Researcher: The target is bacterial small ribosomal subunit protein bS6: MRKYEMMVIARPDLDEAGLQALSDKIAELITSNGGTVESQDAWKKQRLAYEIKHLREGFYSVFNFTGEPRTANELNRVLKITDEVVRFLIVRPAE

The starting nanobody is: EVQLVESGGGLVQPGGSLTLSCAASGFTSGFSAMAWYRQAPGKKRELVAAIEYDNSTYYMDSVKGRFTISRDNAKNSVYLQMNSLRAEDTAVYYCARLDNIFGDSASWGQGTLVTVSS

Modelled complex:
Amino acid sequence: MRKYEMMVIARPDLDEAGLQALSDKIAELITSNGGTVESQDAWKKQRLAYEIKHLREGFYSVFNFTGEPRTANELNRVLKITDEVVRFLIVRPAE
Amino acid sequence: EVQLVESGGGLVQPGGSLTLSCAASGFTSGFSAMAWYRQAPGKKRELVAAIEYDNSTYYMDSVKGRFTISRDNAKNSVYLQMNSLRAEDTAVYYCARLDNIFGDSASWGQGTLVTVSS
């Protein structure tokens, strides 16, 4: 089991239900692929330093999870094709 | 840690073309984007172009249609094709890995000089 941190920017036009649905999708991807969600920060609207996919802002959250390399690989594969996700970054925090 | 090495800079006439290359090496885990920045003497460093892992791109307004950013993940390399160069494009160009998801913090290479002059 490895510690991972994933930062996510979601579309700014999502409402509360849409953000919760995205959170649930991410949690299911993690748990179905050998991981455990340790924590998730509340979604917070933030401005971007430059335009990404024609957007200058988005909802930001950080997921802390444990899992295996396949956990992170599946998140990476699925979130690249998830329309609600503008940008994401998965890193291994220092241990 | 990431090491970034730029190449391809030089002297070119207005209207000319150059291709900048950046090779990344060293240990890395997780990237949000790779980018090219530039800095002319006495000016602030500015973001020129960025490329996301899914190949989505960003360009500053003054280079749209003239510059193309691309990446080759197998070679851990990123490229900037610069066409129709102008005197105002003269600067030191830096390859960068963005250190956060907002794009306001980066790890930098050493830079490569591009001079556009008659």
């Amino acid at each position: 089991m490895r510690k991972y941190e994933m930062m996510v920017i979601a579309r700014p036009d999502l409402d509360e239900a849409g953000l919760q649905a995205l959170s649930d999708k991410i949690a299911e991807l993690i748990t179905s692929n050998g991981g455990t969600v340790e924590s998730q920060d509340a979604w917070k609207k933030q401005r971007l330093a430059y335009e990404i996919k024609h957007l200058r802002e988005g909802f930001y959250s950080v997921f802390n999870f444990t899992g295996e390399p396949r956990t992170a690989n599946e998140l990476n594969r699925v979130l690249k094709i998830t329309d609600e996700v503008v940008r994401f970054l998965i890193v291994r925090p220092a241990e | 840690e990431v090491q970034l090495v730029e190449s391809g800079g030089g002297l070119v006439q207005p209207g000319g073309s150059l291709t900048l290359s950046c090779a990344a090496s060293g240990f890395t885990s997780g990237f949000s984007a790779m980018a090219w920045y530039r800095q002319a003497p006495g000016k602030k460093r500015e973001l020129v172009a960025a490329i996301e892992y899914d190949n989505s791109t960003y360009y500053m307004d003054s280079v749209k249609g003239r510059f193309t950013i691309s990446r080759d993940n197998a070679k851990n390399s990123v490229y900037l094709q610069m066409n129709s160069l102008r005197a105002e494009d003269t600067a030191v160009y830096y390859c960068a890995r963005l250190d956060n998801i907002f794009g306001d913090s980066a790890s930098w290479g050493q830079g490569t000089l591009v001079t556009v002059s008659s």

Modeller: Every structure and binding effect discussed here is predicted by computation, not measured.

Researcher: Numbering each chain sequentially, the first trial is I101P in the binder's CDR3. What happens?

Modeller: Predicted binding is about the same. Proline restricts the loop's backbone, but neither version has a reliable placement on the target, so there are no trustworthy contacts to compare. The starting design remains the parent sequence.

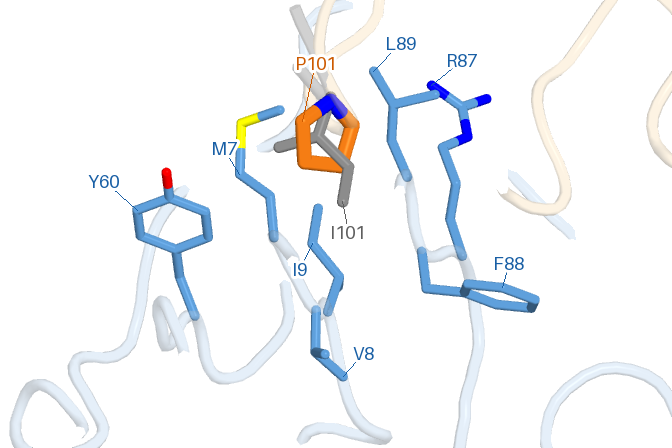
Binder I101P near target M7, I9 and Y60, with the old side chain gray, the new one orange and target residues blue. Dashes in these pictures mark polar contacts in a single prediction; only those that persist from model to model count as bonds in the text.

Researcher: What about S56G with Y58K, in CDR2?

Modeller: The pair is expected to hurt. It removes a small polar side chain and trades an aromatic ring for a flexible positive one. With the binding position uncertain, I cannot tie the loss to any contact.

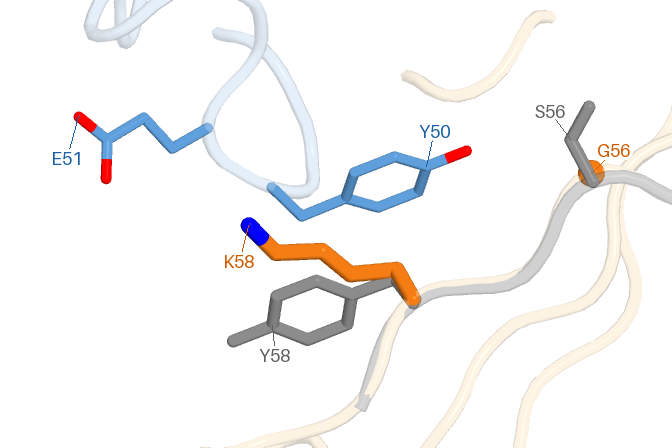
Binder S56G and Y58K, with the designs superimposed, beside target Y50 and E51.

Researcher: And S29F in CDR1 with G103S in CDR3?

Modeller: Predicted affinity decreases. One mutation adds bulk and the other reduces backbone freedom, but their effects cannot be separated, and the docking is still unsettled.

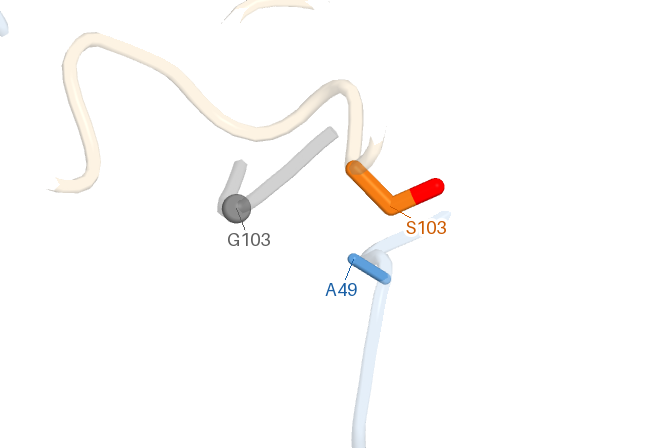
Binder G103S in an overlay of the designs, with target A49.

Researcher: Suppose I101P comes with G30R in CDR1.

Modeller: The predicted effect is neutral, as it is for the proline alone. Adding a long, charged side chain at position 30 brings no evident benefit and no dependable binding position.

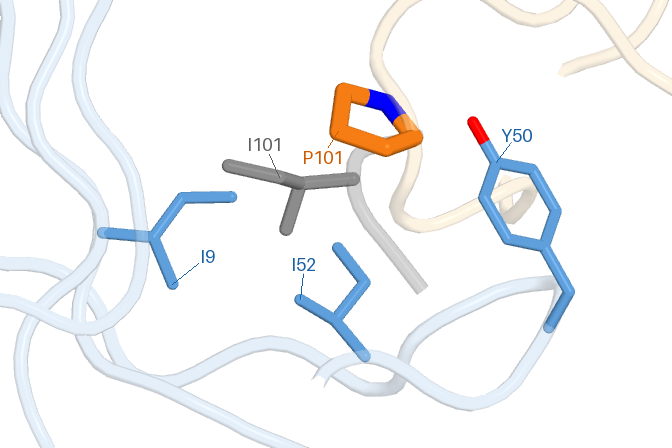
Binder I101P in an overlay, with target I9, Y50 and I52.

Researcher: What does reversing a CDR2 charge with E52R do?

Modeller: Predicted binding is weaker. Arginine is longer than glutamate as well as oppositely charged, and the modelled complex is too uncertain to show which difference matters.

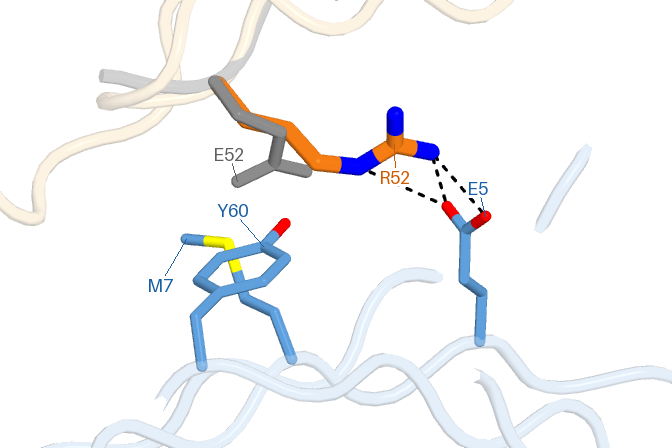
Binder E52R in an overlay, with target E5, M7 and Y60.

Researcher: How does I101Q fare in CDR3?

Modeller: It gives a poorer predicted binder. Since proline is tolerated here and polar glutamine is less so, the position may prefer a nonpolar side chain, though no reliable contacts support that inference.

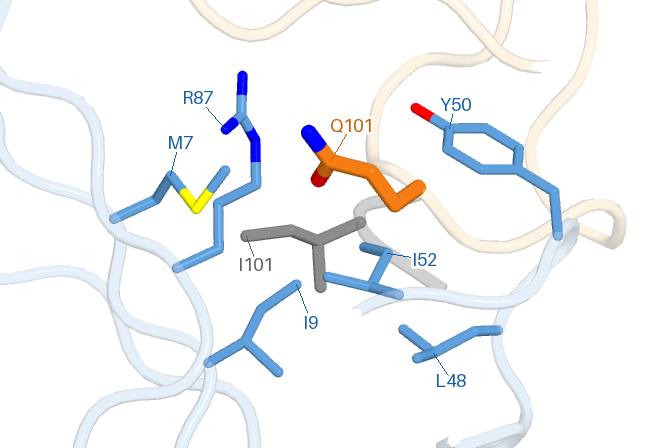
Binder I101Q in an overlay, with target M7, I9, L48 and Y50.

Researcher: What about E52Y and Y53E together?

Modeller: The predicted effect is negative. The acid and the aromatic ring exchange places in CDR2, leaving its composition intact, so their order appears to matter. The docking is too doubtful to say why.

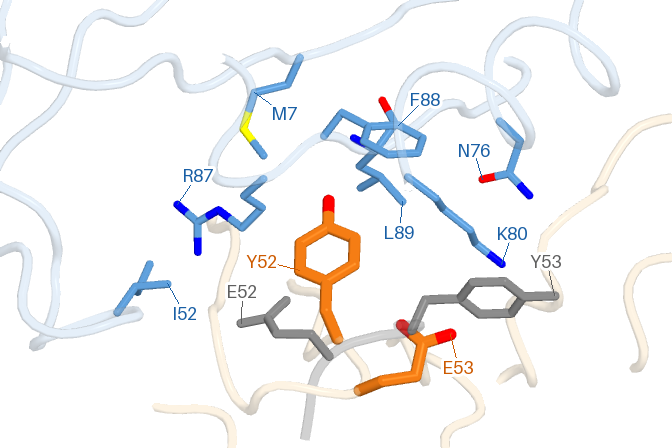
Binder E52Y and Y53E, with target residues including M7, K80, R87 and L89.

Researcher: And E52K with Y53F at those same positions?

Modeller: These mutations are expected to hurt. They reverse a charge and remove a hydroxyl. Each variant so far that replaces binder E52 does worse, but without a credible complex the cause stays open.

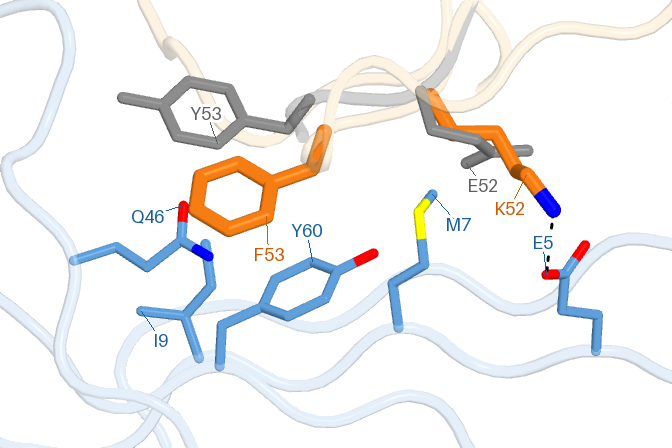
Binder E52K and Y53F in an overlay, with target E5, M7, Q46 and Y60.

Researcher: What comes of A33V in CDR1 with S56N in CDR2?

Modeller: Predicted binding is far stronger, and both mutations enter the parent sequence. The nanobody now has a well-defined position, with its V33 against target Y50 and its N56 against target R87. Valine offers an aromatic ring more nonpolar surface than alanine does, and asparagine reaches farther than serine. Either could help seat the binder, but the trial does not separate them.

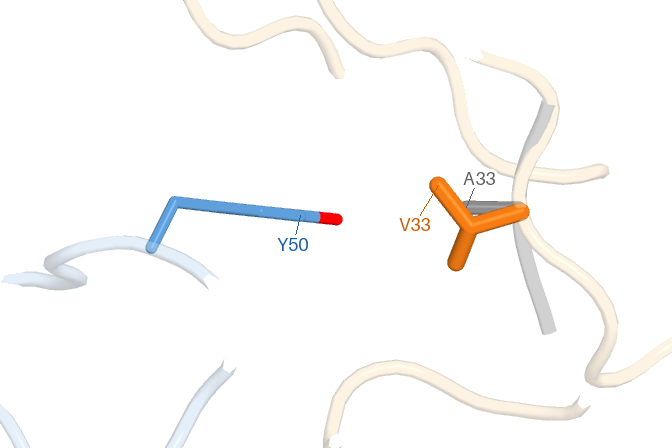
Binder A33V in an overlay, with target Y50.

Researcher: On that parent sequence, what does Y58N do in CDR2?

Modeller: Predicted affinity decreases. Binder Y58 rests against target Y50. Asparagine still touches that residue and even adds a hydrogen bond to the backbone of target E51. The new bond may not repay the loss of a broad aromatic surface.

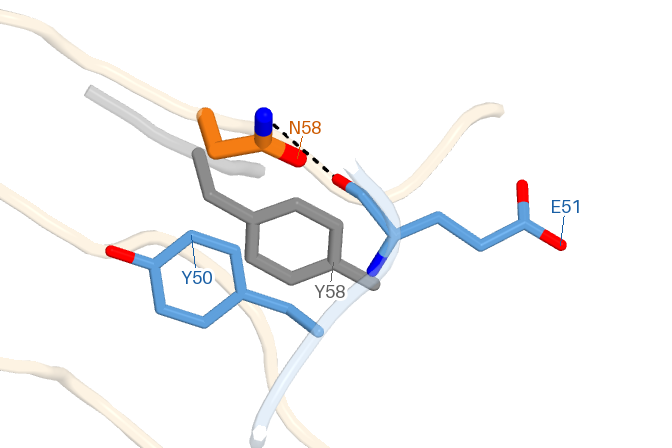
Binder Y58N beside target Y50 and E51.

Researcher: How about D54W, also in CDR2?

Modeller: That is a poorer predicted binder. Binder D54 forms a salt bridge with target R87 and touches target L89. Tryptophan keeps the L89 contact but cannot pair with the charge. Although binder E52 gains packing against target Y50, the lost salt bridge probably matters more.

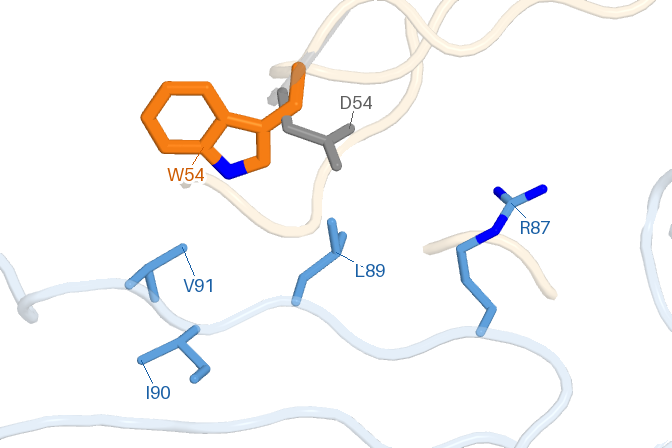
Binder D54W with target R87, L89 and V91.

Researcher: What if Y58F in CDR2 accompanies F102Y in CDR3?

Modeller: Predicted binding is weaker. Binder F58 still meets target Y50. Binder F102 lies among target I9, Q46, R47, L48 and Y60, whereas tyrosine loses I9 and R47. Neighbouring binder I101 also loses target L48. The added hydroxyl may shift CDR3 out of a close fit, although Y58F could contribute to the decline.

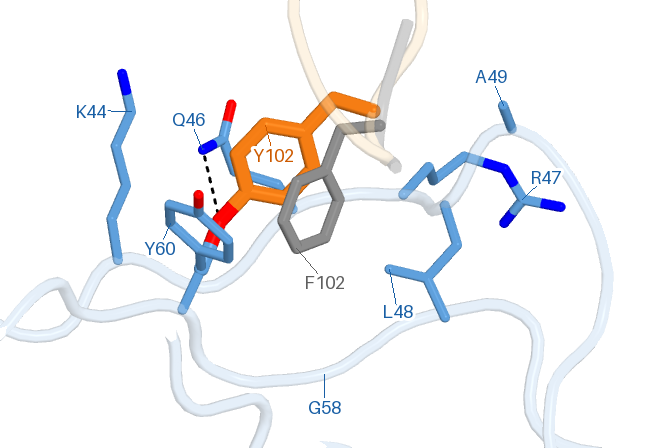
Binder F102Y among target Q46, R47, L48 and Y60.

Researcher: What happens when E52Q removes a CDR2 charge?

Modeller: Predicted affinity is essentially unchanged. Binder E52 makes a hydrogen bond to target Y50 and a salt bridge with target R87. Glutamine replaces these with a hydrogen bond to R87, so a neutral polar partner seems sufficient here. The parent sequence keeps E52.

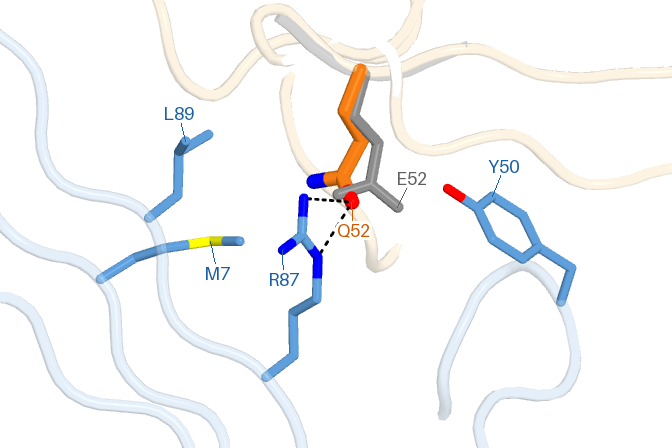
Binder E52Q with target M7, Y50, R87 and L89.

Researcher: And F31D in CDR1 with D54H in CDR2?

Modeller: The predicted effect is strongly negative, and the binder no longer has a reliable placement. In the parent sequence, F31 covers target E5, M6, M7, V62, L89 and V91, a largely nonpolar patch of strands. Aspartate would bring a negative charge there, close to target E5, while histidine removes the acid that pairs with target R87. Both are plausible causes.

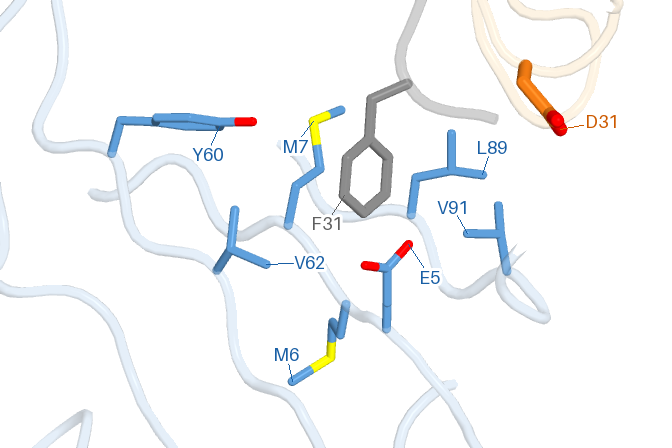
Binder F31D in an overlay, with target E5, M7, V62, L89 and V91.

Researcher: What does lengthening a CDR2 side chain with N56Q do?

Modeller: Predicted binding stays about level. Both amides lie against target R87, which suggests this contact tolerates a little extra length. N56 stays in the parent sequence.

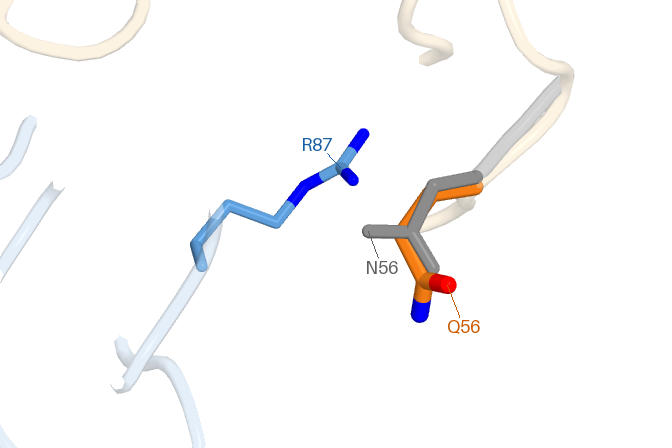
Binder N56Q beside target R87.

Researcher: How does G30I fare in CDR1?

Modeller: It is expected to hurt badly. Binder G30 only grazes target L89 and V91. Isoleucine makes fuller contact with V91, but binder F31 loses target M6 and V62, and binder N56 loses target R87. The branched side chain may displace the loop or restrict a shape that glycine allows. The earlier tolerance of G30R comes from a design with no settled interface to disturb.

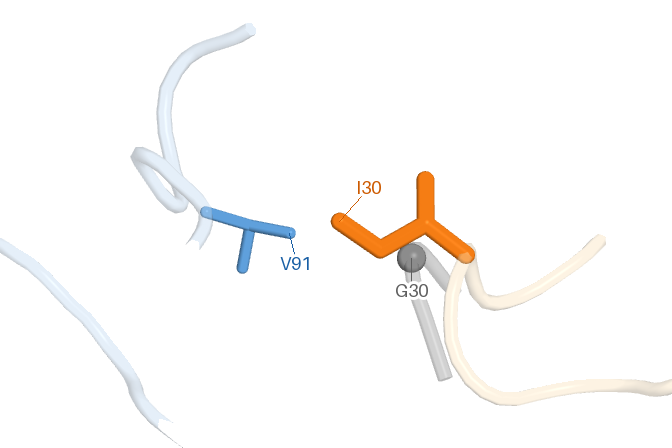
Binder G30I beside target V91.

Researcher: What does I101P in CDR3 do on the current parent sequence?

Modeller: Predicted affinity increases greatly, and the proline is carried forward. Binder I101 touches target I9, L48, Y50 and I52. Proline keeps I9 and Y50, gives up L48 and I52, and reaches M7. The backbone hydrogen bond with target A49 survives, and binder N100 now meets target Y60.

The ring may hold CDR3 in a shape that suits this surface. The same mutation is neutral in the starting design, so its benefit appears to depend on A33V, S56N or both.

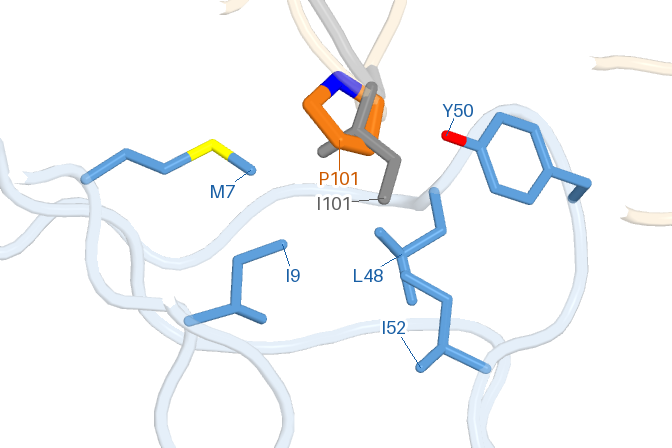
Binder I101P among target M7, I9, L48, Y50 and I52.

Researcher: What about F31M in CDR1 with D54F in CDR2?

Modeller: That makes a much poorer predicted binder, so neither is kept. Methionine retains target E5 and M7 but loses the contacts that F31 makes with target M6, V62, L89 and V91. Binder F54 touches target L89 but gives up the salt bridge to target R87, while binder E52 gains packing against target Y50. Thinner coverage of the strands and the missing charge pair may both contribute.

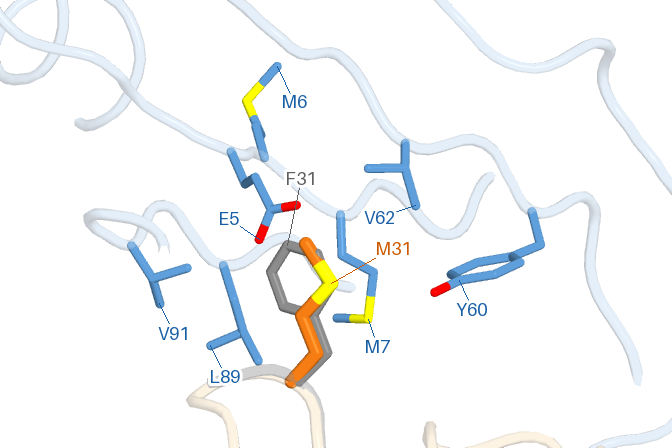
Binder F31M with target E5, M7, V62, L89 and V91.

Researcher: Which design is best overall?

Modeller: The one carrying A33V, S56N and I101P. Its predicted binding is far stronger than the starting design's, and its interface is modelled with confidence.

Its sequence is: EVQLVESGGGLVQPGGSLTLSCAASGFTSGFSVMAWYRQAPGKKRELVAAIEYDNNTYYMDSVKGRFTISRDNAKNSVYLQMNSLRAEDTAVYYCARLDNPFGDSASWGQGTLVTVSS

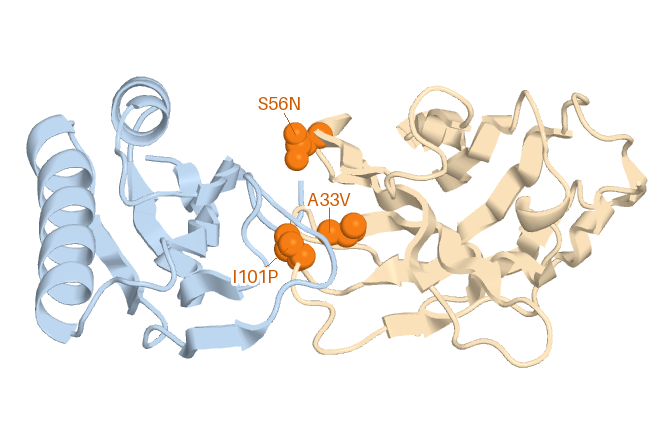
The final complex, with the target pale blue, the binder pale orange and the side chains changed by A33V, S56N and I101P as orange spheres.

Researcher: What does this target want from a binder?

Modeller: The predictions favor close nonpolar packing on its strands and adjoining loop, with polar partners for its R87. On the strands, that means an aromatic ring at binder position 31, spanning target M7, V62, L89 and V91, with glycine beside it at 30. Target Y50, in the loop, is surrounded by binder V33, A50, Y58, P101 and framework L47.

In CDR3, once the binder is seated, they favor proline at 101, with its backbone bonded to target A49, and phenylalanine at 102 among target I9, L48 and Y60. Binder N100 also touches target Y60, and binder D104 hydrogen-bonds to target Q46, though no trial tests either.

Around target R87, they favor an acid at binder position 54, and accept glutamate or glutamine at 52 and either amide at 56. They argue against bulk at 30 in the seated binder, replacing the acid at 54 with an aromatic ring, and trading the ring at 58 for a small polar group. Replacing binder F31 or adding a hydroxyl to binder F102 also looks unfavorable, though that evidence comes only from paired mutations.